Researcher: The target is the molybdopterin synthase sulfur carrier subunit from Leptospira wolffii, and the binder is a 75-residue minibinder.

Target sequence: MNIELYCFAAMKDYFPARDSLSLEKVETVADLRNHLAVLKPDSSDLLRLCRFAINHTIVADEVKLFDGATVAVLPPSSGG

Starting design: PSEAEVERIAQGIWVRGMEALYEEAANGLSPEEREAALRRFRRFLEENLAAEGLGDNPVARELVERYVEMAREVV

The predicted pose of the binder on its target:
């Protein structure tokens, strides 16, 4: 499955602002959150605070990804 | 333009708007400053879509509402 990943704010310290990912055995947003944490363990604490959007809507972790999805990783702006 | 093309154009504008919004909010915003930032974000989206000829396009107008709602969730 292929998705387009968009990262904002502090997430850009760990991942490119835009990247195409080829995913296997990643089904839900929760699976994707974990996959990213495995790729960049130092981002784990920030990832726990992030919301994820599929296309144009913030979604819960149990929501399934689909091929060609645009996924945004949206950290909280007022964490400081 | 097709719905897919409108969405592609709007998404590019949205990314730029979100980057600017995160920068604006980096040091924290009061509730009033937050609402003002969201109004500036909406205006940015609307002005840039109008510049692409999409100011009255119903798909573009719906996307503005979704983008503002999404931005409100994170700022």
């Amino acid at each position: 499955m292929n998705i387009e990943l968009y990262c904002f704010a502090a997430m850009k310290d760990y991942f490119p602002a835009r990247d195409s990912l080829s995913l296997e055995k990643v089904e839900t947003v929760a699976d994707l959150r974990n996959h990213l944490a495995v790729l960049k363990p130092d981002s784990s604490d920030l990832l726990r605070l992030c919301r994820f959007a599929i296309n144009h809507t913030i979604v819960a972790d149990e929501v399934k990804l689909f091929d060609g999805a645009t996924v945004a990783v949206l950290p909280p702006s007022s964490g400081g | 333009p097709s719905e897919a093309e409108v969405e592609r154009i709007a998404q590019g504008i949205w990314v730029r708007g979100m980057e600017a919004l995160y920068e604006e909010a980096a040091n924290g915003l009061s509730p009033e400053e937050r609402e003002a930032a969201l109004r500036r974000f909406r205006r940015f989206l609307e002005e840039n879509l109008a510049a692409e000829g999409l100011g009255d396009n119903p798909v573009a107008r719906e996307l503005v509402e979704r983008y503002v709602e999404m931005a409100r969730e994170v700022v």

How does the binder sit?

Modeller: All structures and binding effects here are computed, not measured. Residues are the binder's unless marked as the target's. On helix 1, Trp14, Val15, Met18 and Tyr22 gather around target Phe8, flanked by polar contacts from Gln11 and Glu19. Helix 3 lies across target His56, Ile58 and Leu74, and the chain's end forms backbone hydrogen bonds with target Ser77.

Researcher: Glu73 forms a salt bridge with target Arg51 and rests on target Ile58, while Val75's backbone bonds to target Ser77. With E73D and V75Y, is binding tightened or loosened?

Modeller: Greatly loosened, by the prediction. Asp73 trades those contacts for a backbone hydrogen bond to target Arg51. Tyr75 leans on target Ser77, which loses its bonds to positions 74 and 75. Contacts shift as far away as Gln11, and neither mutation can be singled out.

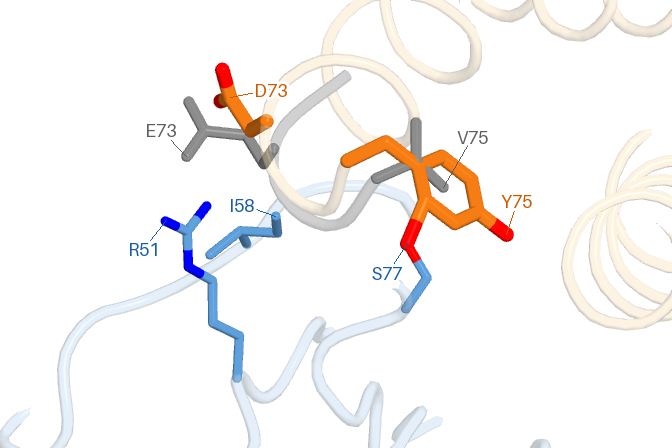
E73D and V75Y near target Arg51, Ile58 and Ser77, with old side chains gray, new ones orange and target residues blue. Only one of the repeated predictions is pictured each time, with dashes for its possible hydrogen bonds; the text counts only contacts that most of the models share.

Researcher: Glu19 touches target Phe8 and pairs with target Lys12, as Glu73 does with target Arg51. Would you expect E19D with E73A to loosen the starting design's hold?

Modeller: No, the predicted hold is about the same, and neither is kept. Asp19 retains its salt bridge, while Ala73 only touches target Ile58. The bridge to target Arg51 seems dispensable, unless Asp19 compensates.

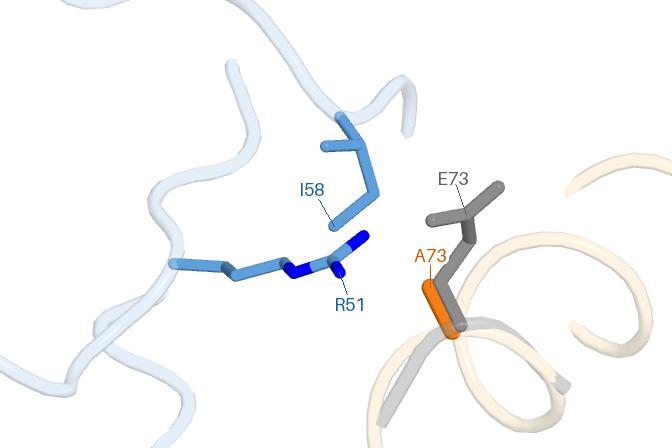
E73A beside target Arg51 and Ile58.

Researcher: Say we introduce V75A, where valine's backbone bonds to target Ser77. Gain, loss, or no real change?

Modeller: No real change is predicted, so valine stays. Ala75 only grazes that serine, suggesting that the last residue contributes little.

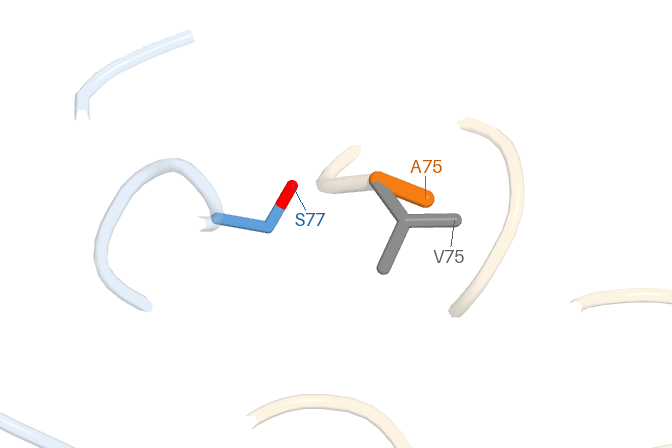
V75A beside target Ser77.

Researcher: Tyr22 sits against target Phe8, Ala9, Pro75 and Ser77 and hydrogen-bonds to that proline's backbone. Glu19 pairs with target Lys12. Judge the E19Q, Y22F mutant: does binding drop?

Modeller: Yes, predicted binding drops steeply. Both residues still touch target Phe8, but Gln19 lacks the charge for the salt bridge and Phe22 the hydroxyl for the hydrogen bond. Either loss could matter, as could polar contacts lost at Glu73 and Val74.

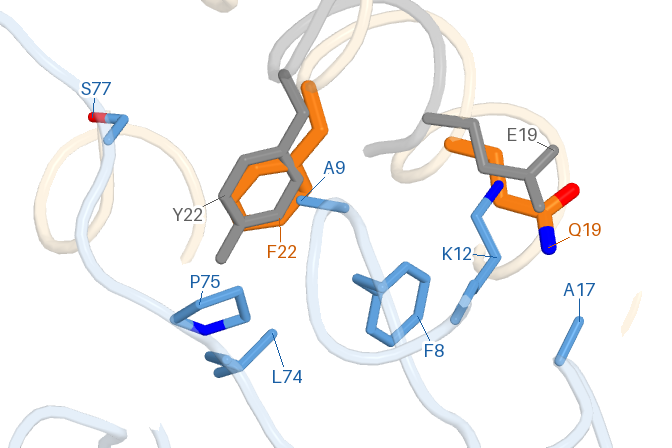
Y22F and E19Q among target Phe8, Ala9, Lys12 and Pro75.

Researcher: Ala25 brushes target Ser77, and Met70 nestles among target His56, Ile58 and Leu74. Is binding increased, decreased or unchanged by A25Y with M70Q?

Modeller: Sharply decreased, as modelled. Tyr25 rests on target Ser77, and Gln70 exchanges methionine's packing for a hydrogen bond to the backbone of target His56. A polar amide probably suits this greasy patch poorly, though the bulky tyrosine may share the blame.

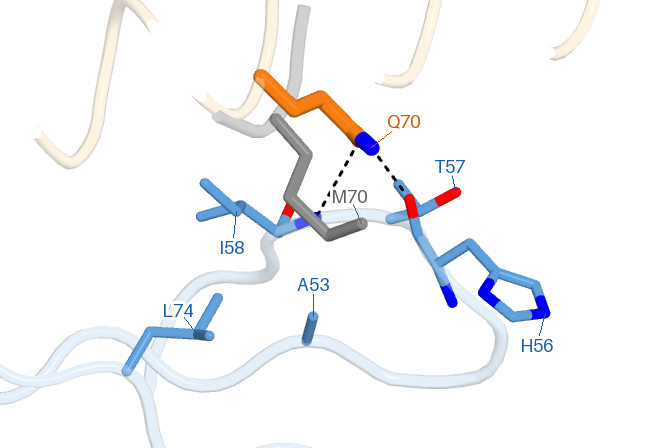
M70Q near target His56, Ile58 and Leu74.

Researcher: Gln11 hydrogen-bonds to target Tyr6. Does Q11W tighten or loosen binding?

Modeller: It is predicted to tighten it, and this mutant becomes the best design so far. Trp11 spreads over target Tyr6, His56, Thr70 and Ala72, while Glu7 reaches target His56 and Trp14 reaches target Leu74. The broad ring likely buries enough surface to outweigh the lost hydrogen bond.

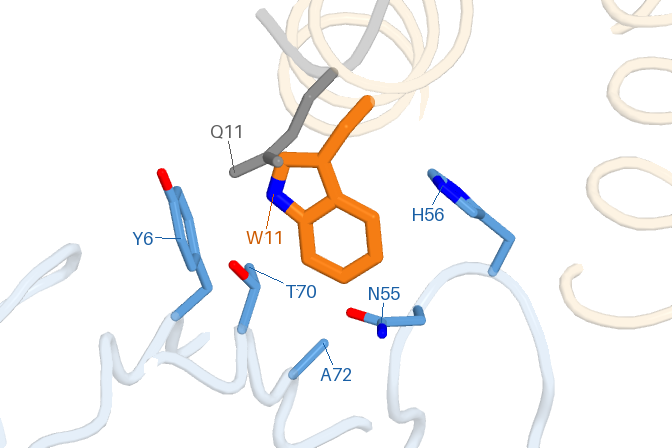
Q11W among target Tyr6, His56, Thr70 and Ala72.

Researcher: With Trp11 carried forward, Tyr67 both rests on target His56 and hydrogen-bonds to it. Would Y67W loosen the hold?

Modeller: Yes, the computed hold is far looser. Trp67 still touches the histidine, but the hydrogen bond is gone. Tyrosine's hydroxyl and smaller ring probably fit this polar neighbor better.

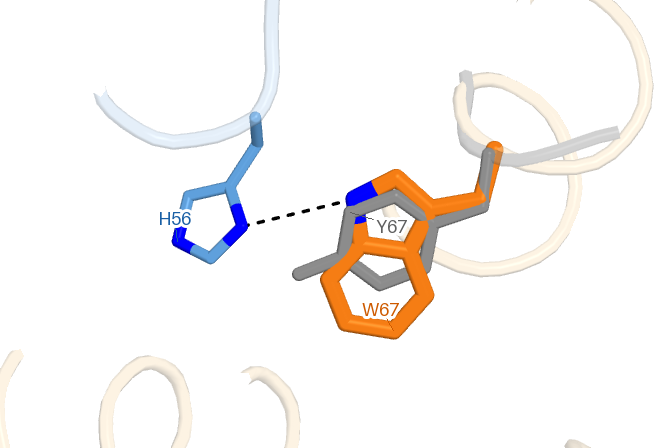
Y67W beside target His56.

Researcher: Glu7 touches target His56, and Glu73 contacts target Arg51 and Ile58. Suppose we make E7D and E73R. Gain, loss, or neither?

Modeller: Neither, in the prediction, and they are not kept. Asp7 still meets the histidine. Arg73 brings a like charge near target Arg51, but makes a backbone hydrogen bond to it and stays on target Ile58. Charge at position 73 appears to matter little.

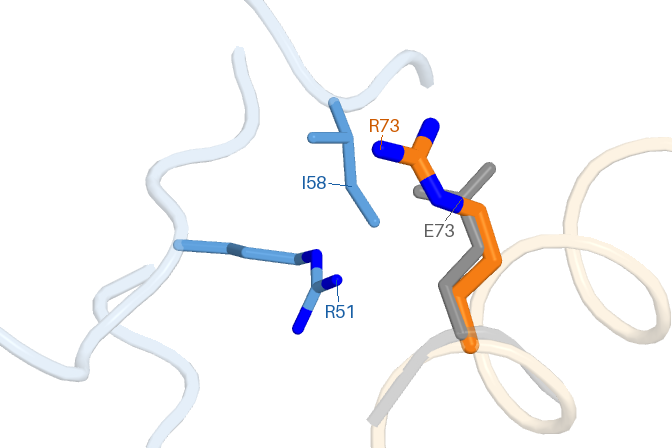
E73R beside target Arg51 and Ile58.

Researcher: Val15 lies against target Tyr6 and Phe8, and Tyr22 against target Phe8, Ala9 and Pro75. Does binding drop with V15I and Y22K?

Modeller: Yes, a large drop is predicted. Ile15 keeps valine's contacts. Lys22 touches target Ala9 and hydrogen-bonds to target Ser77 and the backbone of target Pro75, but no longer packs against the proline or target Phe8. Hydrogen bonding may be unable to replace the ring, although isoleucine could also contribute.

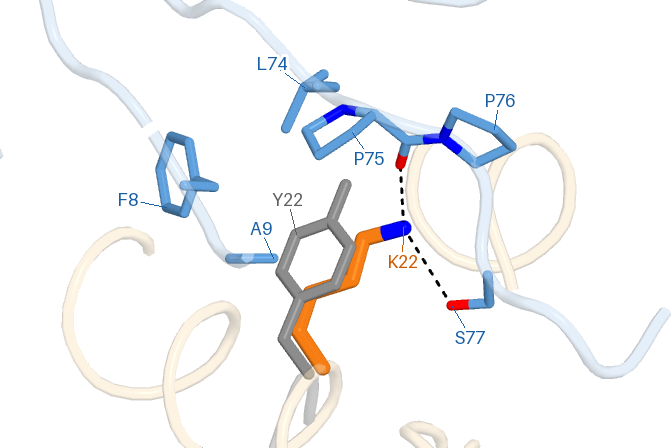
Y22K near target Phe8, Ala9, Pro75 and Ser77.

Researcher: Arg43, on helix 2, has no lasting target contact, and Val75 has its backbone bond to target Ser77. How would you classify R43K with V75F?

Modeller: Predicted binding is essentially unchanged, so neither is adopted. Lys43 stays off the target, and Phe75 leans on target Ser77. The backbone bonds from positions 74 and 75 disappear, so they may be minor or offset by that packing.

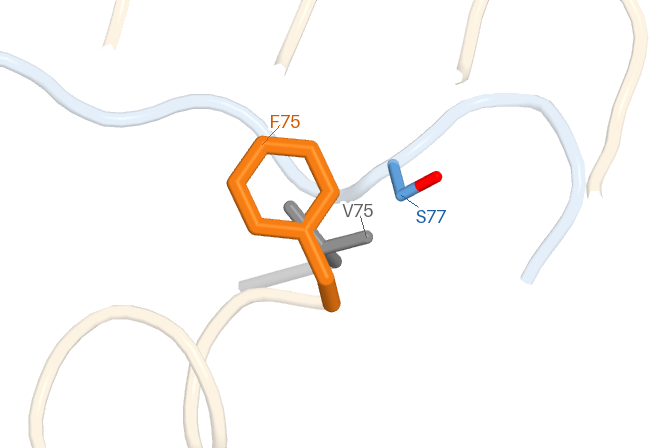
V75F beside target Ser77.

Researcher: Leu29, in a loop, just skims target Gly79 and Gly80. With L29K, is binding tightened or loosened?

Modeller: Loosened, as modelled. Lys29 finds no stable partner, Ala26 loses a backbone hydrogen bond to target Ser78, and Trp11 leaves target Tyr6. The effect may be indirect, through a shift in how the binder sits.

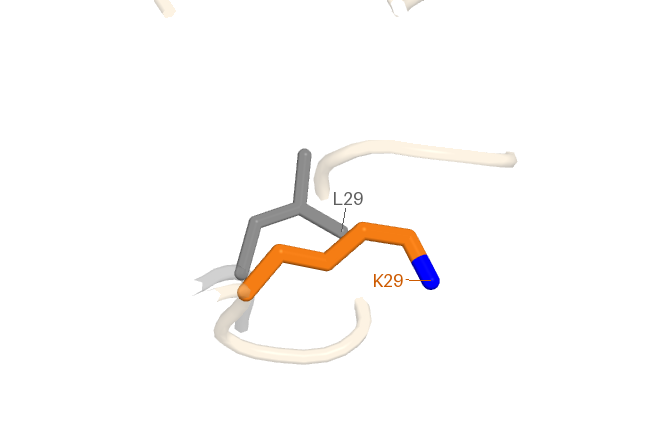
L29K, with no target residue near enough to draw.

Researcher: Glu7 rests on target His56, and Val15 on target Tyr6 and Phe8. Would you expect E7K with V15M to loosen the hold?

Modeller: Yes, it is predicted to loosen. Both new residues keep those contacts, and Glu19 regains its bridge to target Lys12, but Trp11 and Ala26 lose the same contacts as with L29K. The longer methionine may crowd Trp11, though its effect cannot be separated from the charge reversal.

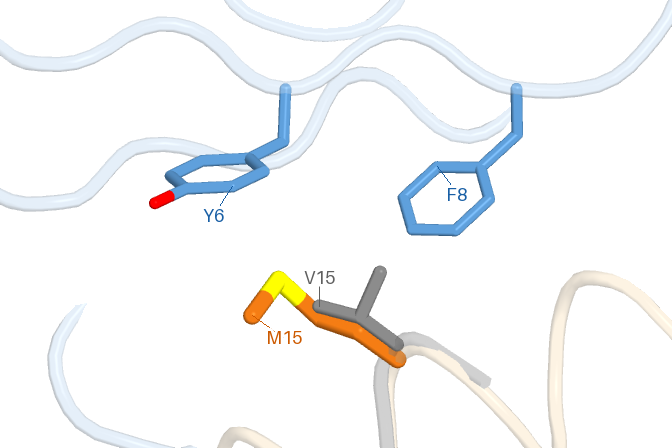
V15M beside target Tyr6 and Phe8.

Researcher: Ala25 grazes target Ser77 and Ser78. Val74 touches target Arg51 and bonds backbone to backbone with target Ser77. Say we engineer in A25E and V74P: gain, loss, or no real change?

Modeller: A predicted loss. Glu25 hydrogen-bonds to target Ser77, but Pro74 holds no consistent contact, and Val75 loses its bond to that serine. Proline lacks an amide hydrogen and may distort the end of helix 3, though Glu25 could play a part.

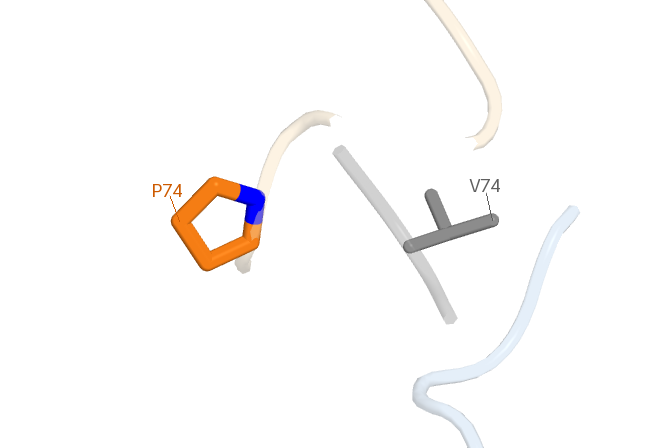
V74P, with the old binder overlaid on the new pose and no target residue near enough to draw.

Researcher: In the best design so far, Trp14 lies against target Phe8, Ala72 and Leu74, and Glu19 touches only target Phe8. Judge W14F with E19D: does binding drop?

Modeller: No, predicted binding climbs, and both mutations join Trp11 in the best design so far. Asp19 forms a salt bridge with target Lys12, while Phe14 scarcely reaches target Phe8. The bridge may help, but E19D brought no gain alongside E73A. Perhaps a smaller ring fits better beside Trp11; the contacts leave this unsettled.

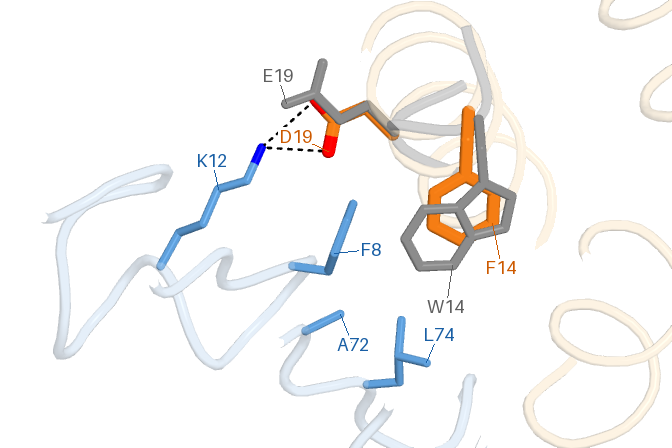
W14F and E19D near target Phe8, Lys12, Ala72 and Leu74.

Researcher: Tyr22 still covers target Phe8, Ala9 and Pro75, and Leu63 touches target His56. Do Y22H and L63Y leave binding increased, decreased or unchanged?

Modeller: Decreased, by the computation. His22 keeps the hydrogen bond to target Pro75's backbone and the other ring contacts, but stops packing against that proline. Tyr63 still meets target His56. Histidine may fill the site less well, or the added bulk at position 63 may hurt.

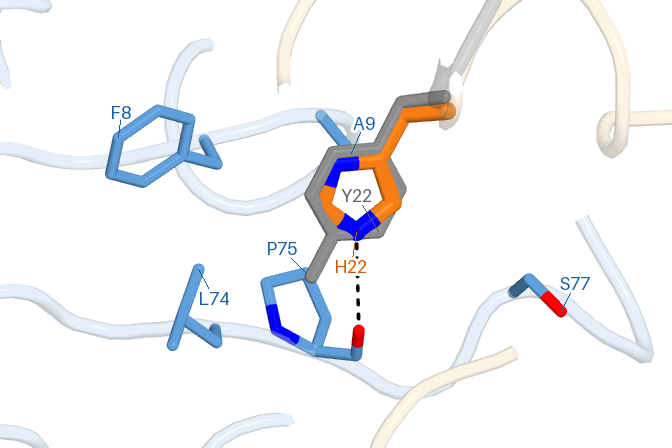
Y22H among target Phe8, Ala9 and Pro75.

Researcher: Asp19 pairs with target Lys12, and Leu63 rests on target His56. With D19Y and L63S, is binding tightened or loosened?

Modeller: Much loosened, in the prediction. Tyr19 leans on target Phe8 with no salt bridge. Ser63 hardly reaches target His56, which also loses its contact with Glu7 and its hydrogen bond with Tyr67. Either site could account for the decline.

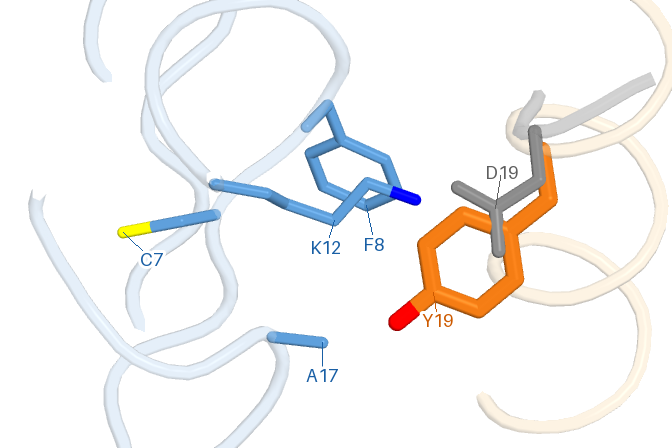
D19Y near target Phe8 and Lys12.

Researcher: Val74 touches target Arg51 and shares a backbone bond with target Ser77. Would V74E loosen the hold?

Modeller: Yes, the predicted hold loosens. Yet Glu74 keeps that bond, forms a salt bridge with target Arg51 and touches target Leu74, so the contacts do not explain it. Partly burying a charge may cost more than the bridge returns.

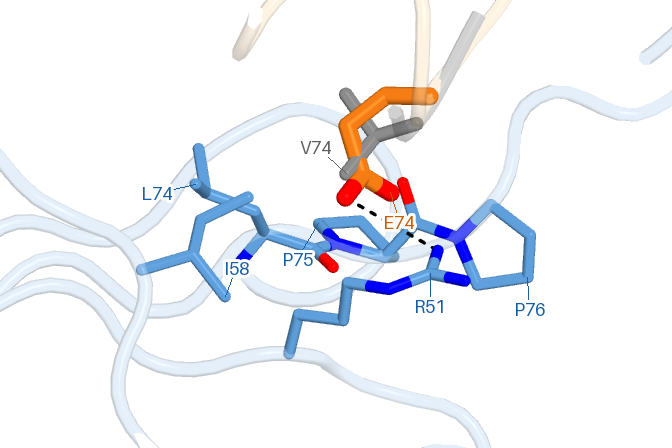
V74E near target Arg51, Ile58 and Leu74.

Researcher: Which design is best overall?

Modeller: The one carrying Q11W, W14F and E19D. It is predicted to bind far better than the start, with a confidently modelled interface.

Final design: PSEAEVERIAWGIFVRGMDALYEEAANGLSPEEREAALRRFRRFLEENLAAEGLGDNPVARELVERYVEMAREVV

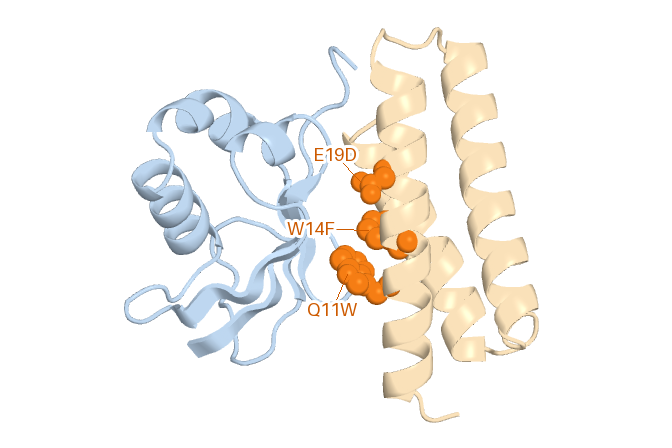
The whole final complex, with the target pale blue, the binder pale orange and side chains that differ from the start as orange spheres.

Researcher: What does this target want from a binder?

Modeller: On helix 1, the predictions favor tryptophan at position 11, spanning target Tyr6, His56, Thr70 and Ala72; this is the only gain traced to a single mutation. They favor hydrophobic Val15 and Met18 against target Phe8, and Tyr22 offering both a ring and a hydroxyl to target Pro75. Phe14 and Asp19 are favored as a pair, with the acid facing target Lys12.

On helix 3, they favor Tyr67 hydrogen-bonded to target His56, nonpolar Leu63 and Met70 beside it, and valine at position 74. Positions 73 and 75 accept several side chains, though E73D with V75Y fares badly.

They argue against tryptophan at 67, glutamate at 74 and lysine at 29. Less firmly, because the evidence comes from paired mutations, they discourage replacing Tyr22, removing the charge at 19, enlarging Val15, or placing polar residues at 63 and 70 or proline at 74.